User: What chemical problem does this site on a Pseudomonadota cytochrome c pose for a nanobody?

Advisor: It mixes nonpolar helical surface with charged and polar side chains and a neighbouring loop. A binder has to cover the greasy parts without burying polar groups that lack partners. Every structure and binding outcome here is computed, not measured.

User: The target is: MTAVHAQDQHAQHPTSDHDARVVLELTSSERVMILEEMRMFLTGVQKMTGALGQQDMPAVAEAARDMGQKMVHEVPPALRAKLPMEFRQLGFSVHRDFDQIALDADSLKDVSYSLGQLSATLQKCVACHATYQIQTPALNARH

The starting nanobody is: QVQLQESGGGLVQAGGSLRLSCAASGNTFSLNVMGWYRQAPGKEREFVAAITSNGFALYADSVKGRFTISRDNAKNTVYLQMNSLKPEDTAVYYCASMFSGYWGQGTQVTVSS

The predicted pose of the binder on its target:
């Protein structure tokens, strides 16, 4: 009997060292810009969820507004040319979602509704992180 | 607990079309970002497409313009419409709930030249 490949592992729980995501080749400075924006989102979500926990709906609206169009900054032309249209459209959509969350938090003052909106917006974050990865020439050991 | 079952795979000639389906069981389908991966024999698994509950879709470059991901939240089902199939698309296709560790058993797609 010949050796059986890892077909049983295929049916149970796929594991892989390979990162199967779409590669965005960015310079180190472009990568820093993207990671800074990710930390700004993390801080904003932490503030928004903290305010939701206190039922402080004005603070929910402010935290959400800070992640809306107010957070958008100009992207250098070289970086923008590297970002797929779908990537850029998703980014703008996230900022619009947060502006809508701010408006609805002010008008509806409904914790559960705002949490539902936040969850739907975070799915866009999950989709982006499931689709794209960043590599730089130095990370590829091109020395 | 989420269970995912793919269907719709098969043998098709190059240039042909197939539509894959993935039925999800369990609660909370609408909380999941759903997607498709594929793995050809002897190759690494690769990302194909992902879709949010509100229908925002993202694709790998190799399938853009040929494949369309969609979902029906009322039926807890995600679809992959595959047009203009090429021999390079031959693989086992897996439905997945992104970053959750849940995968289907896969469905074989074979594209003959």
């Amino acid at each position: 009997m010949t050796a059986v490949h890892a077909q049983d592992q295929h049916a149970q729980h796929p594991t892989s060292d390979h990162d199967a995501r779409v590669v965005l080749e960015l310079t180190s400075s472009e990568r820093v810009m993207i990671l800074e924006e990710m930390r700004m989102f993390l801080t904003g979500v932490q503030k928004m969820t903290g305010a939701l926990g206190q039922q402080d709906m004005p603070a929910v609206a402010e935290a959400a507004r800070d992640m809306g169009q107010k957070m958008v900054h100009e992207v250098p032309p070289a970086l923008r040319a590297k970002l797929p249209m779908e990537f850029r459209q998703l980014g703008f959509s996230v900022h619009r979602d947060f502006d809508q969350i701010a408006l609805d938090a002010d008008s509806l003052k409904d914790v559960s509704y705002s949490l539902g909106q936040l969850s739907a917006t975070l799915q866009k974050c999950v989709a982006c992180h499931a689709t794209y990865q960043i590599q730089t020439p130095a990370l590829n050991a091109r020395h | 607990q989420v269970q995912l079952q793919e269907s719709g795979g098969g043998l098709v000639q190059a240039g042909g079309s197939l539509r894959l389906s993935c039925a999800a069981s369990g609660n909370t389908f609408s909380l999941n970002v759903m997607g498709w991966y594929r793995q050809a024999p002897g190759k690494e698994r690769e990302f194909v497409a992902a879709i949010t509950s509100n229908g925002f879709a993202l694709y790998a470059d190799s399938v853009k313009g040929r494949f369309t991901i969609s979902r029906d939240n009322a039926k807890n089902t995600v679809y992959l419409q595959m047009n203009s199939l090429k021999p390079e698309d031959t693989a086992v296709y897996y439905c997945a709930s992104m970053f959750s560790g849940y995968w289907g058993q896969g469905t074989q797609v074979t594209v003959s030249s």

Where does it sit?

Advisor: Numbering runs sequentially along each chain, without an antibody scheme. The binder's CDR1 and CDR2 meet the target helix running from Q123 to T131, and CDR2 also reaches target E86 and L90. CDR3 lies against target V126, H129 and A130, while the framework meets the loop around A20. Each design is built on, and compared with, the best so far, the incumbent.

User: Is binder mutation T52V likely to gain or lose affinity?

Advisor: It is likely to lose a great deal. T52, in CDR2, rests against target Q123 and K124, and with valine no reliable complex emerges. Valine is nearly the same size but lacks the hydroxyl, which suggests that polarity matters beside these polar neighbours.

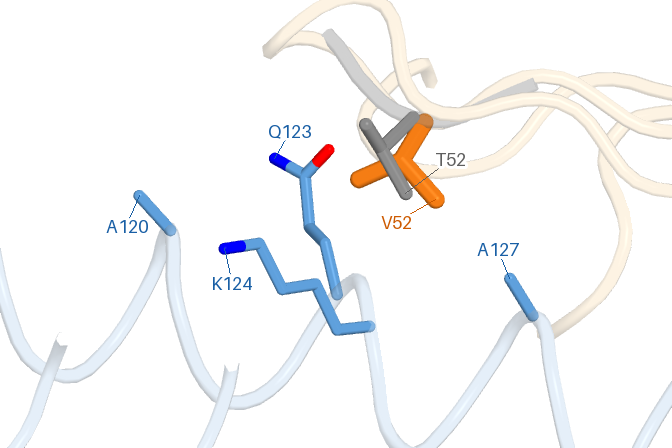
T52V overlaid on the earlier pose near target Q123 and K124, with the old side chain gray, the new one orange and target residues blue. Dashes in these pictures mark polar contacts in a single prediction; the text goes by what most predictions agree on, which may be fewer bonds.

User: How do L31H and L58F together affect complex formation?

Advisor: It is predicted to be strongly disfavoured. L31, in CDR1, only grazes target S119 and Q123, whereas L58, in CDR2, nestles among target E86, A127 and T131. The variant has no dependable placement. A ring may crowd position 58, but either mutation could be responsible.

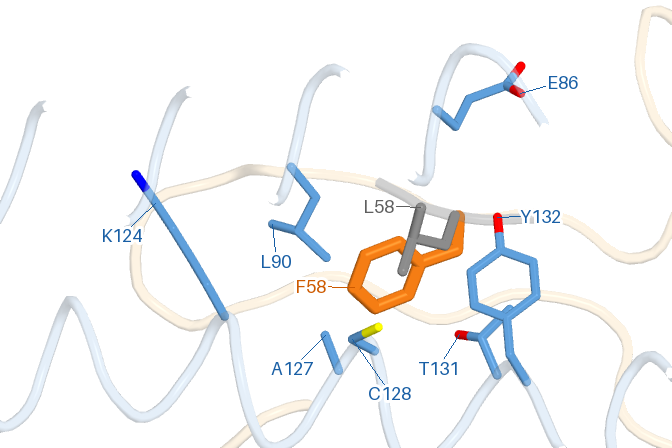
L58F overlaid on the earlier pose among target E86, L90, A127 and T131.

User: True or false: L31R with L58R makes a weaker binder.

Advisor: True, it is predicted to be far weaker, with no settled pose. Arginine at 58 might seem a partner for target E86, but it would also put charge against A127 and T131, where leucine offers hydrocarbon. The share due to L31R is unknown.

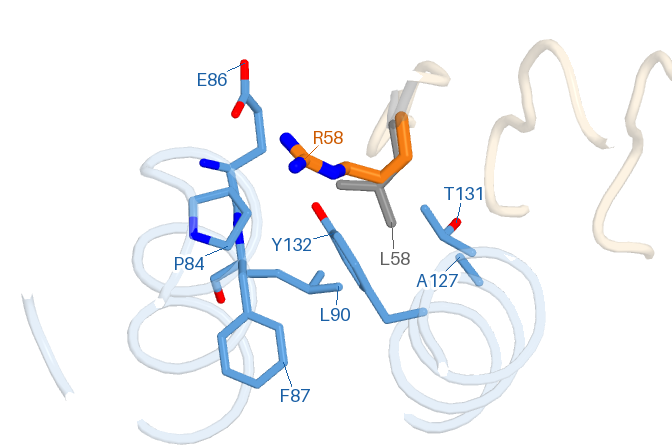
L58R overlaid on the earlier pose near target E86, F87, A127 and T131.

User: Do S30N and L58P cost us anything?

Advisor: Yes, much of the predicted binding is lost, and the docking is uncertain. S30, in CDR1, hydrogen-bonds to target Q123 through its backbone, which asparagine could also do. Proline shortens the side chain at 58 and constrains the backbone, making it the likelier, though unproven, cause.

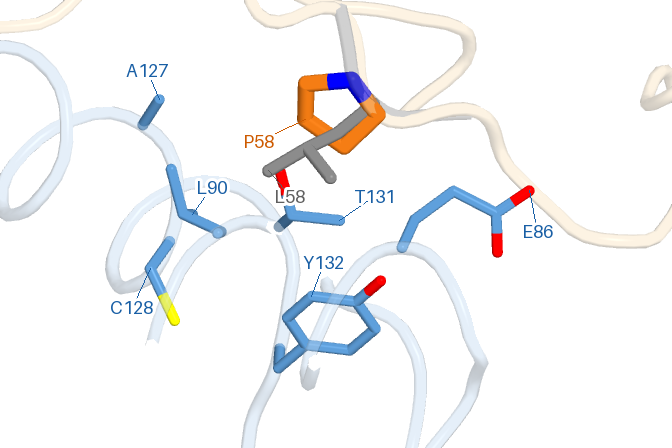
L58P overlaid on the earlier pose near target E86, A127 and T131.

User: Would L58K alone gain or lose affinity?

Advisor: A large loss is likely, and this time position 58 is responsible. Leucine's fit against target E86, A127 and T131 gives way to no credible pose. Any attraction to E86 apparently cannot repay the loss of a branched, nonpolar side chain.

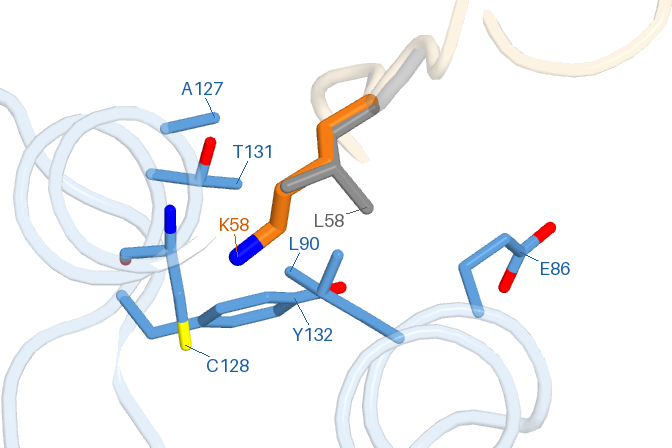
L58K overlaid on the earlier pose near target E86, L90, A127 and T131.

User: What is the outlook for the complex with T52R?

Advisor: Its formation is predicted to be heavily disfavoured, with no trustworthy arrangement. Arginine would bring bulk and positive charge to threonine's place beside target Q123 and K124. Taken with valine, this suggests a need for something both small and polar.

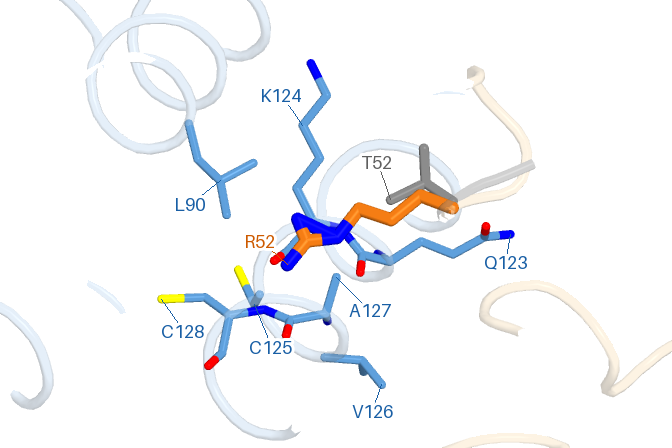
T52R overlaid on the earlier pose beside target Q123, K124 and A127.

User: True or false: F56W with L58I weakens binding.

Advisor: True, the predicted weakening is severe. F56, in CDR2, leans on target L90, beside the patch that L58 covers, and the variant finds no clear binding mode. Both replacements are hydrophobic, so shape probably matters, whether the trouble is the larger ring, the moved branch or both.

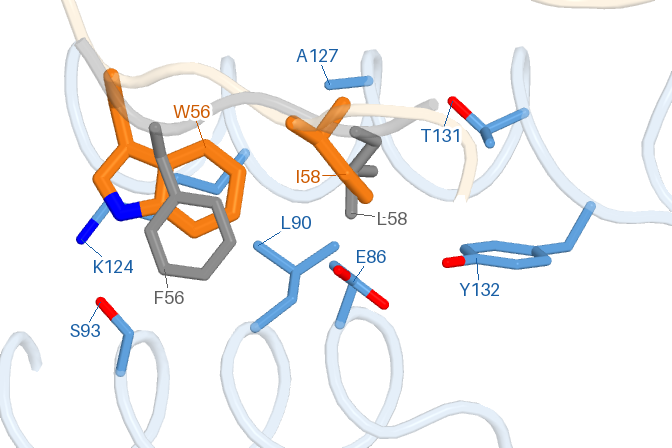
F56W and L58I near target E86, L90, A127 and T131.

User: Is there a price for F99G?

Advisor: No, it gains predicted binding and becomes the incumbent. F99, in CDR3, lies against target V126, H129 and A130, while glycine makes no lasting contact. The pose shifts: binder R45 reaches target A20, and binder D61 comes near the like-charged target E86. Losing the ring may let the nanobody settle better overall, though the contacts alone do not explain the gain.

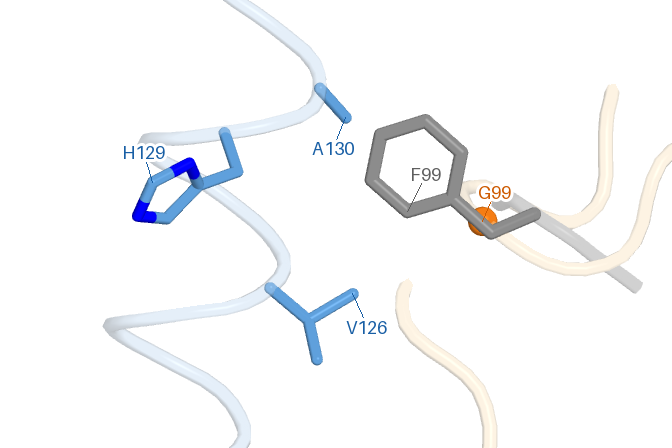
F99G beside target V126, H129 and A130.

User: How is affinity likely to move on adding N32R and N54D?

Advisor: It is likely to rise, and both mutations join F99G in the incumbent. Position 32, in CDR1, skims target Q123 before and after. Position 54, in CDR2, trades a faint contact with target A120 for one with K124, and binder D61 no longer sits near target E86. Charge attraction to K124 and relief of that repulsion may help, but neither mutation can be credited separately.

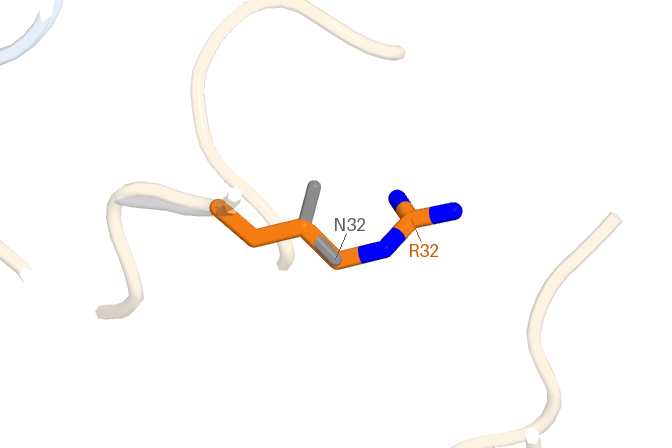
N32R with the old binder overlaid on the new pose, and no target residue near enough to draw.

User: What do M98R and G99L do to complex formation?

Advisor: It is predicted to suffer badly, leaving no well-defined complex. In CDR3, M98 covers target A130 and G99 stays clear. Arginine would set charge against a methyl group, and leucine restores bulk at 99. Either could hurt.

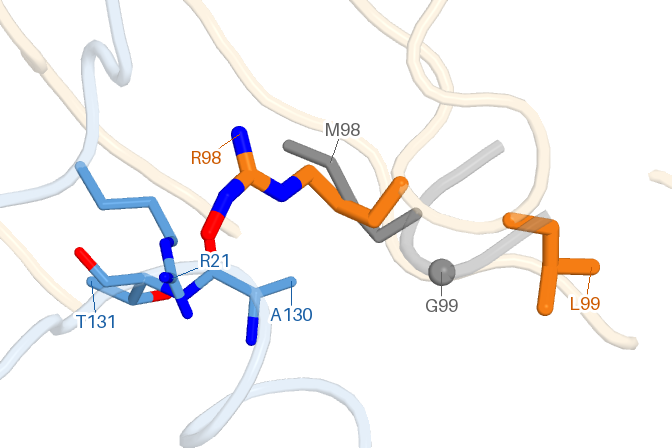
M98R and G99L near target R21, A130 and T131.

User: True or false: D54M gives a weaker binder.

Advisor: True, it is expected to be much weaker, with no reliable docking. D54 only brushes target K124, so direct contact hardly explains the size of the loss. Both asparagine and aspartate allow a modelled complex, so this edge position may prefer a polar group.

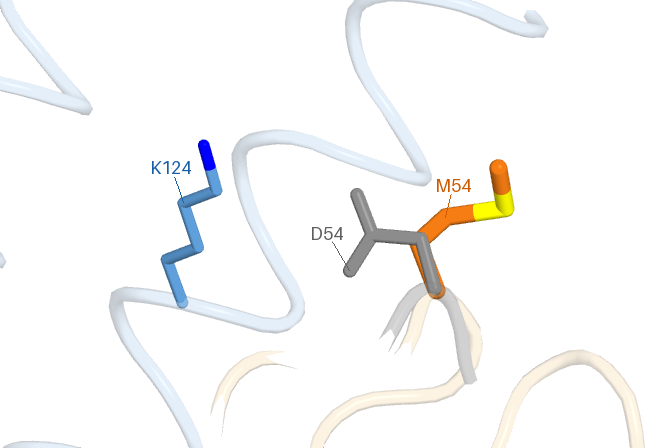
D54M overlaid on the earlier pose beside target K124.

User: Do we give anything up with R32S and L58V?

Advisor: Yes, a great deal of predicted binding. Serine at 32 grazes target Q123 as arginine does. The incumbent's L58 spans target E86, L90, A127 and T131, but valine keeps only T131. Binder Y37 gains a hydrogen bond to the target A130 backbone, while binder S30 loses its bond to Q123 and binder F47 leaves target V22. Valine looks too short, although R32S may contribute.

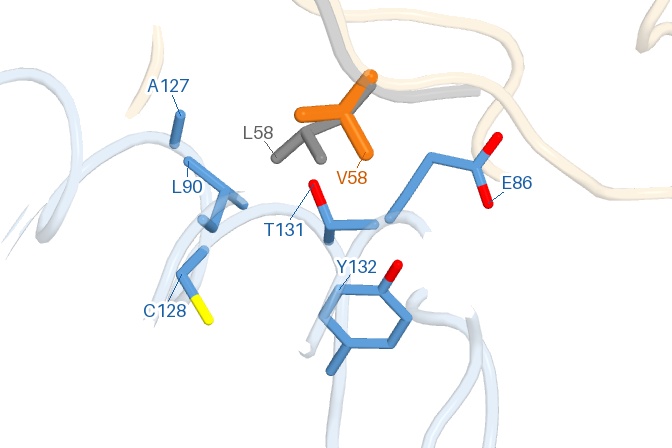
L58V among target E86, L90, A127 and T131.

User: Are F56I and L58Y likely to add or remove affinity?

Advisor: They are likely to remove much of it, and the binder's placement becomes uncertain. F56 now covers target Q89 and L90. Isoleucine takes away that flat ring while tyrosine enlarges its neighbour at 58, so the pair may no longer fit around L90.

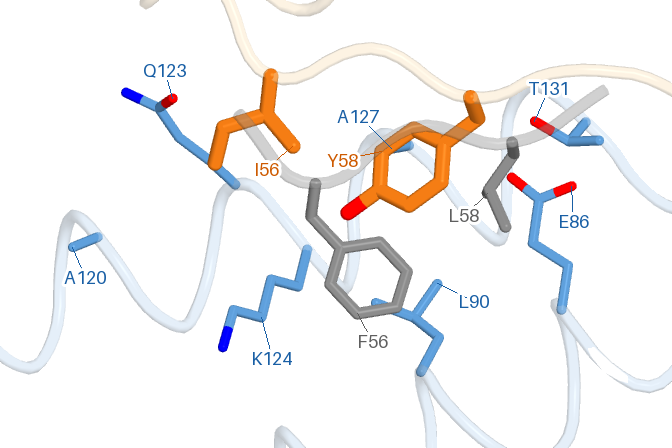
F56I and L58Y near target E86, L90, A127 and T131.

User: What is predicted for L58F with G101T?

Advisor: Complex formation is predicted to be strongly disfavoured, and the pose changes. F58 keeps target E86, L90 and T131 but exchanges A127 for Y132. In CDR3, G101 lightly touches target A11, Q12 and H13, whereas threonine sits against H18. Added bulk at either position could displace the binder.

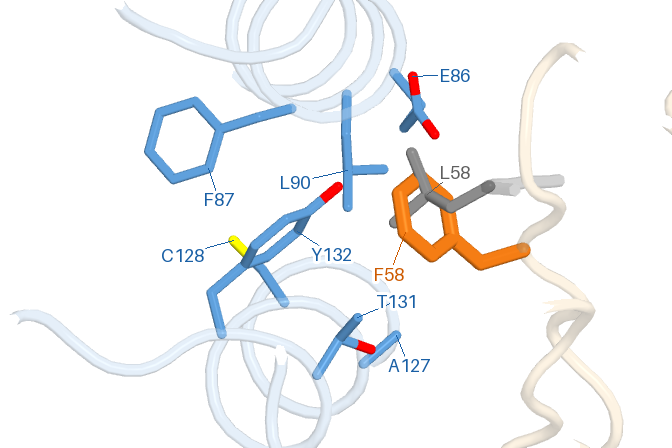
L58F among target E86, L90, T131 and Y132.

User: True or false: S30G with D54E weakens the binder.

Advisor: False, its predicted binding barely shifts, and the incumbent stays. Glycine keeps the bond to target Q123, as suits a backbone interaction. E54 grazes target A120 instead of K124, and binder F47 exchanges target V22 for A130. Position 54 thus seems to need polarity more than a specific pairing with K124.

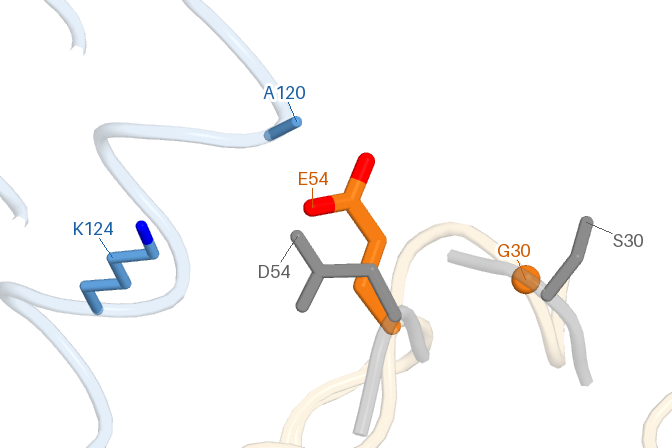
S30G and D54E, with target A120 and K124.

User: Do A50Y and F56S cost any binding?

Advisor: Yes, the predicted loss is large, with no convincing pose. A50, in CDR2, just reaches target T131, where tyrosine may not fit. Serine gives up the ring that covers target Q89 and L90. The two effects cannot be separated.

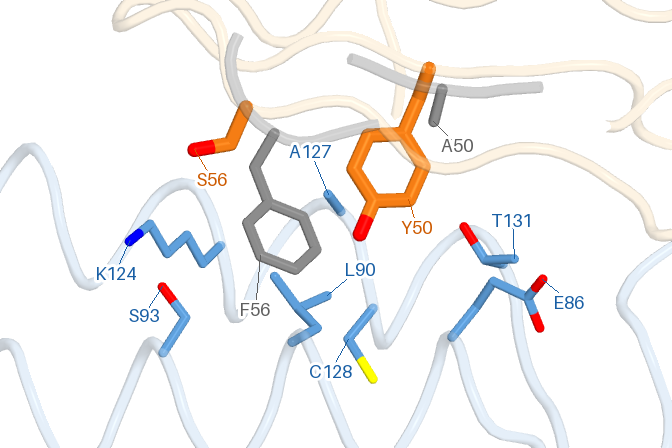
A50Y and F56S near target L90, A127 and T131.

User: Which design is best overall?

Advisor: The one carrying N32R, N54D and F99G. It is predicted to bind far better than the start, with moderate confidence in its interface.

Its sequence is: QVQLQESGGGLVQAGGSLRLSCAASGNTFSLRVMGWYRQAPGKEREFVAAITSDGFALYADSVKGRFTISRDNAKNTVYLQMNSLKPEDTAVYYCASMGSGYWGQGTQVTVSS

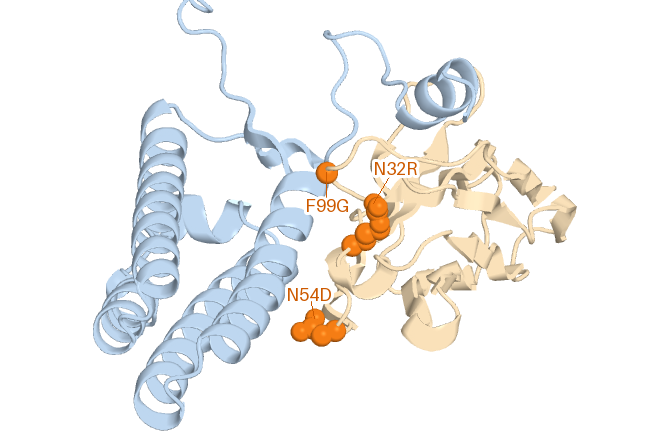
The final complex, with the target pale blue, the binder pale orange and the side chains changed by N32R, N54D and F99G as orange spheres.

User: What does this target want from a binder?

Advisor: The predictions favor leucine at binder position 58, spanning target E86, L90, A127 and T131, with F56 over Q89 and L90. They favor small, polar T52 beside target Q123 and K124, and hydrogen bonds to Q123 from S53 and the backbone of residue 30. Binder V33 and M98 supply nonpolar contact along that helix. In the framework, K64 forms a salt bridge with target E86, and F47 makes a backbone hydrogen bond with A20.

They also favor glycine at 99 and a polar, perhaps acidic, residue at 54, with R32 carried along but unproven alone. Avoid valine or arginine at 52, methionine at 54 and lysine at 58. Every other replacement at 58 or 56, and added bulk at 50, 99 or 101, also fares poorly in the models, though only alongside a second mutation.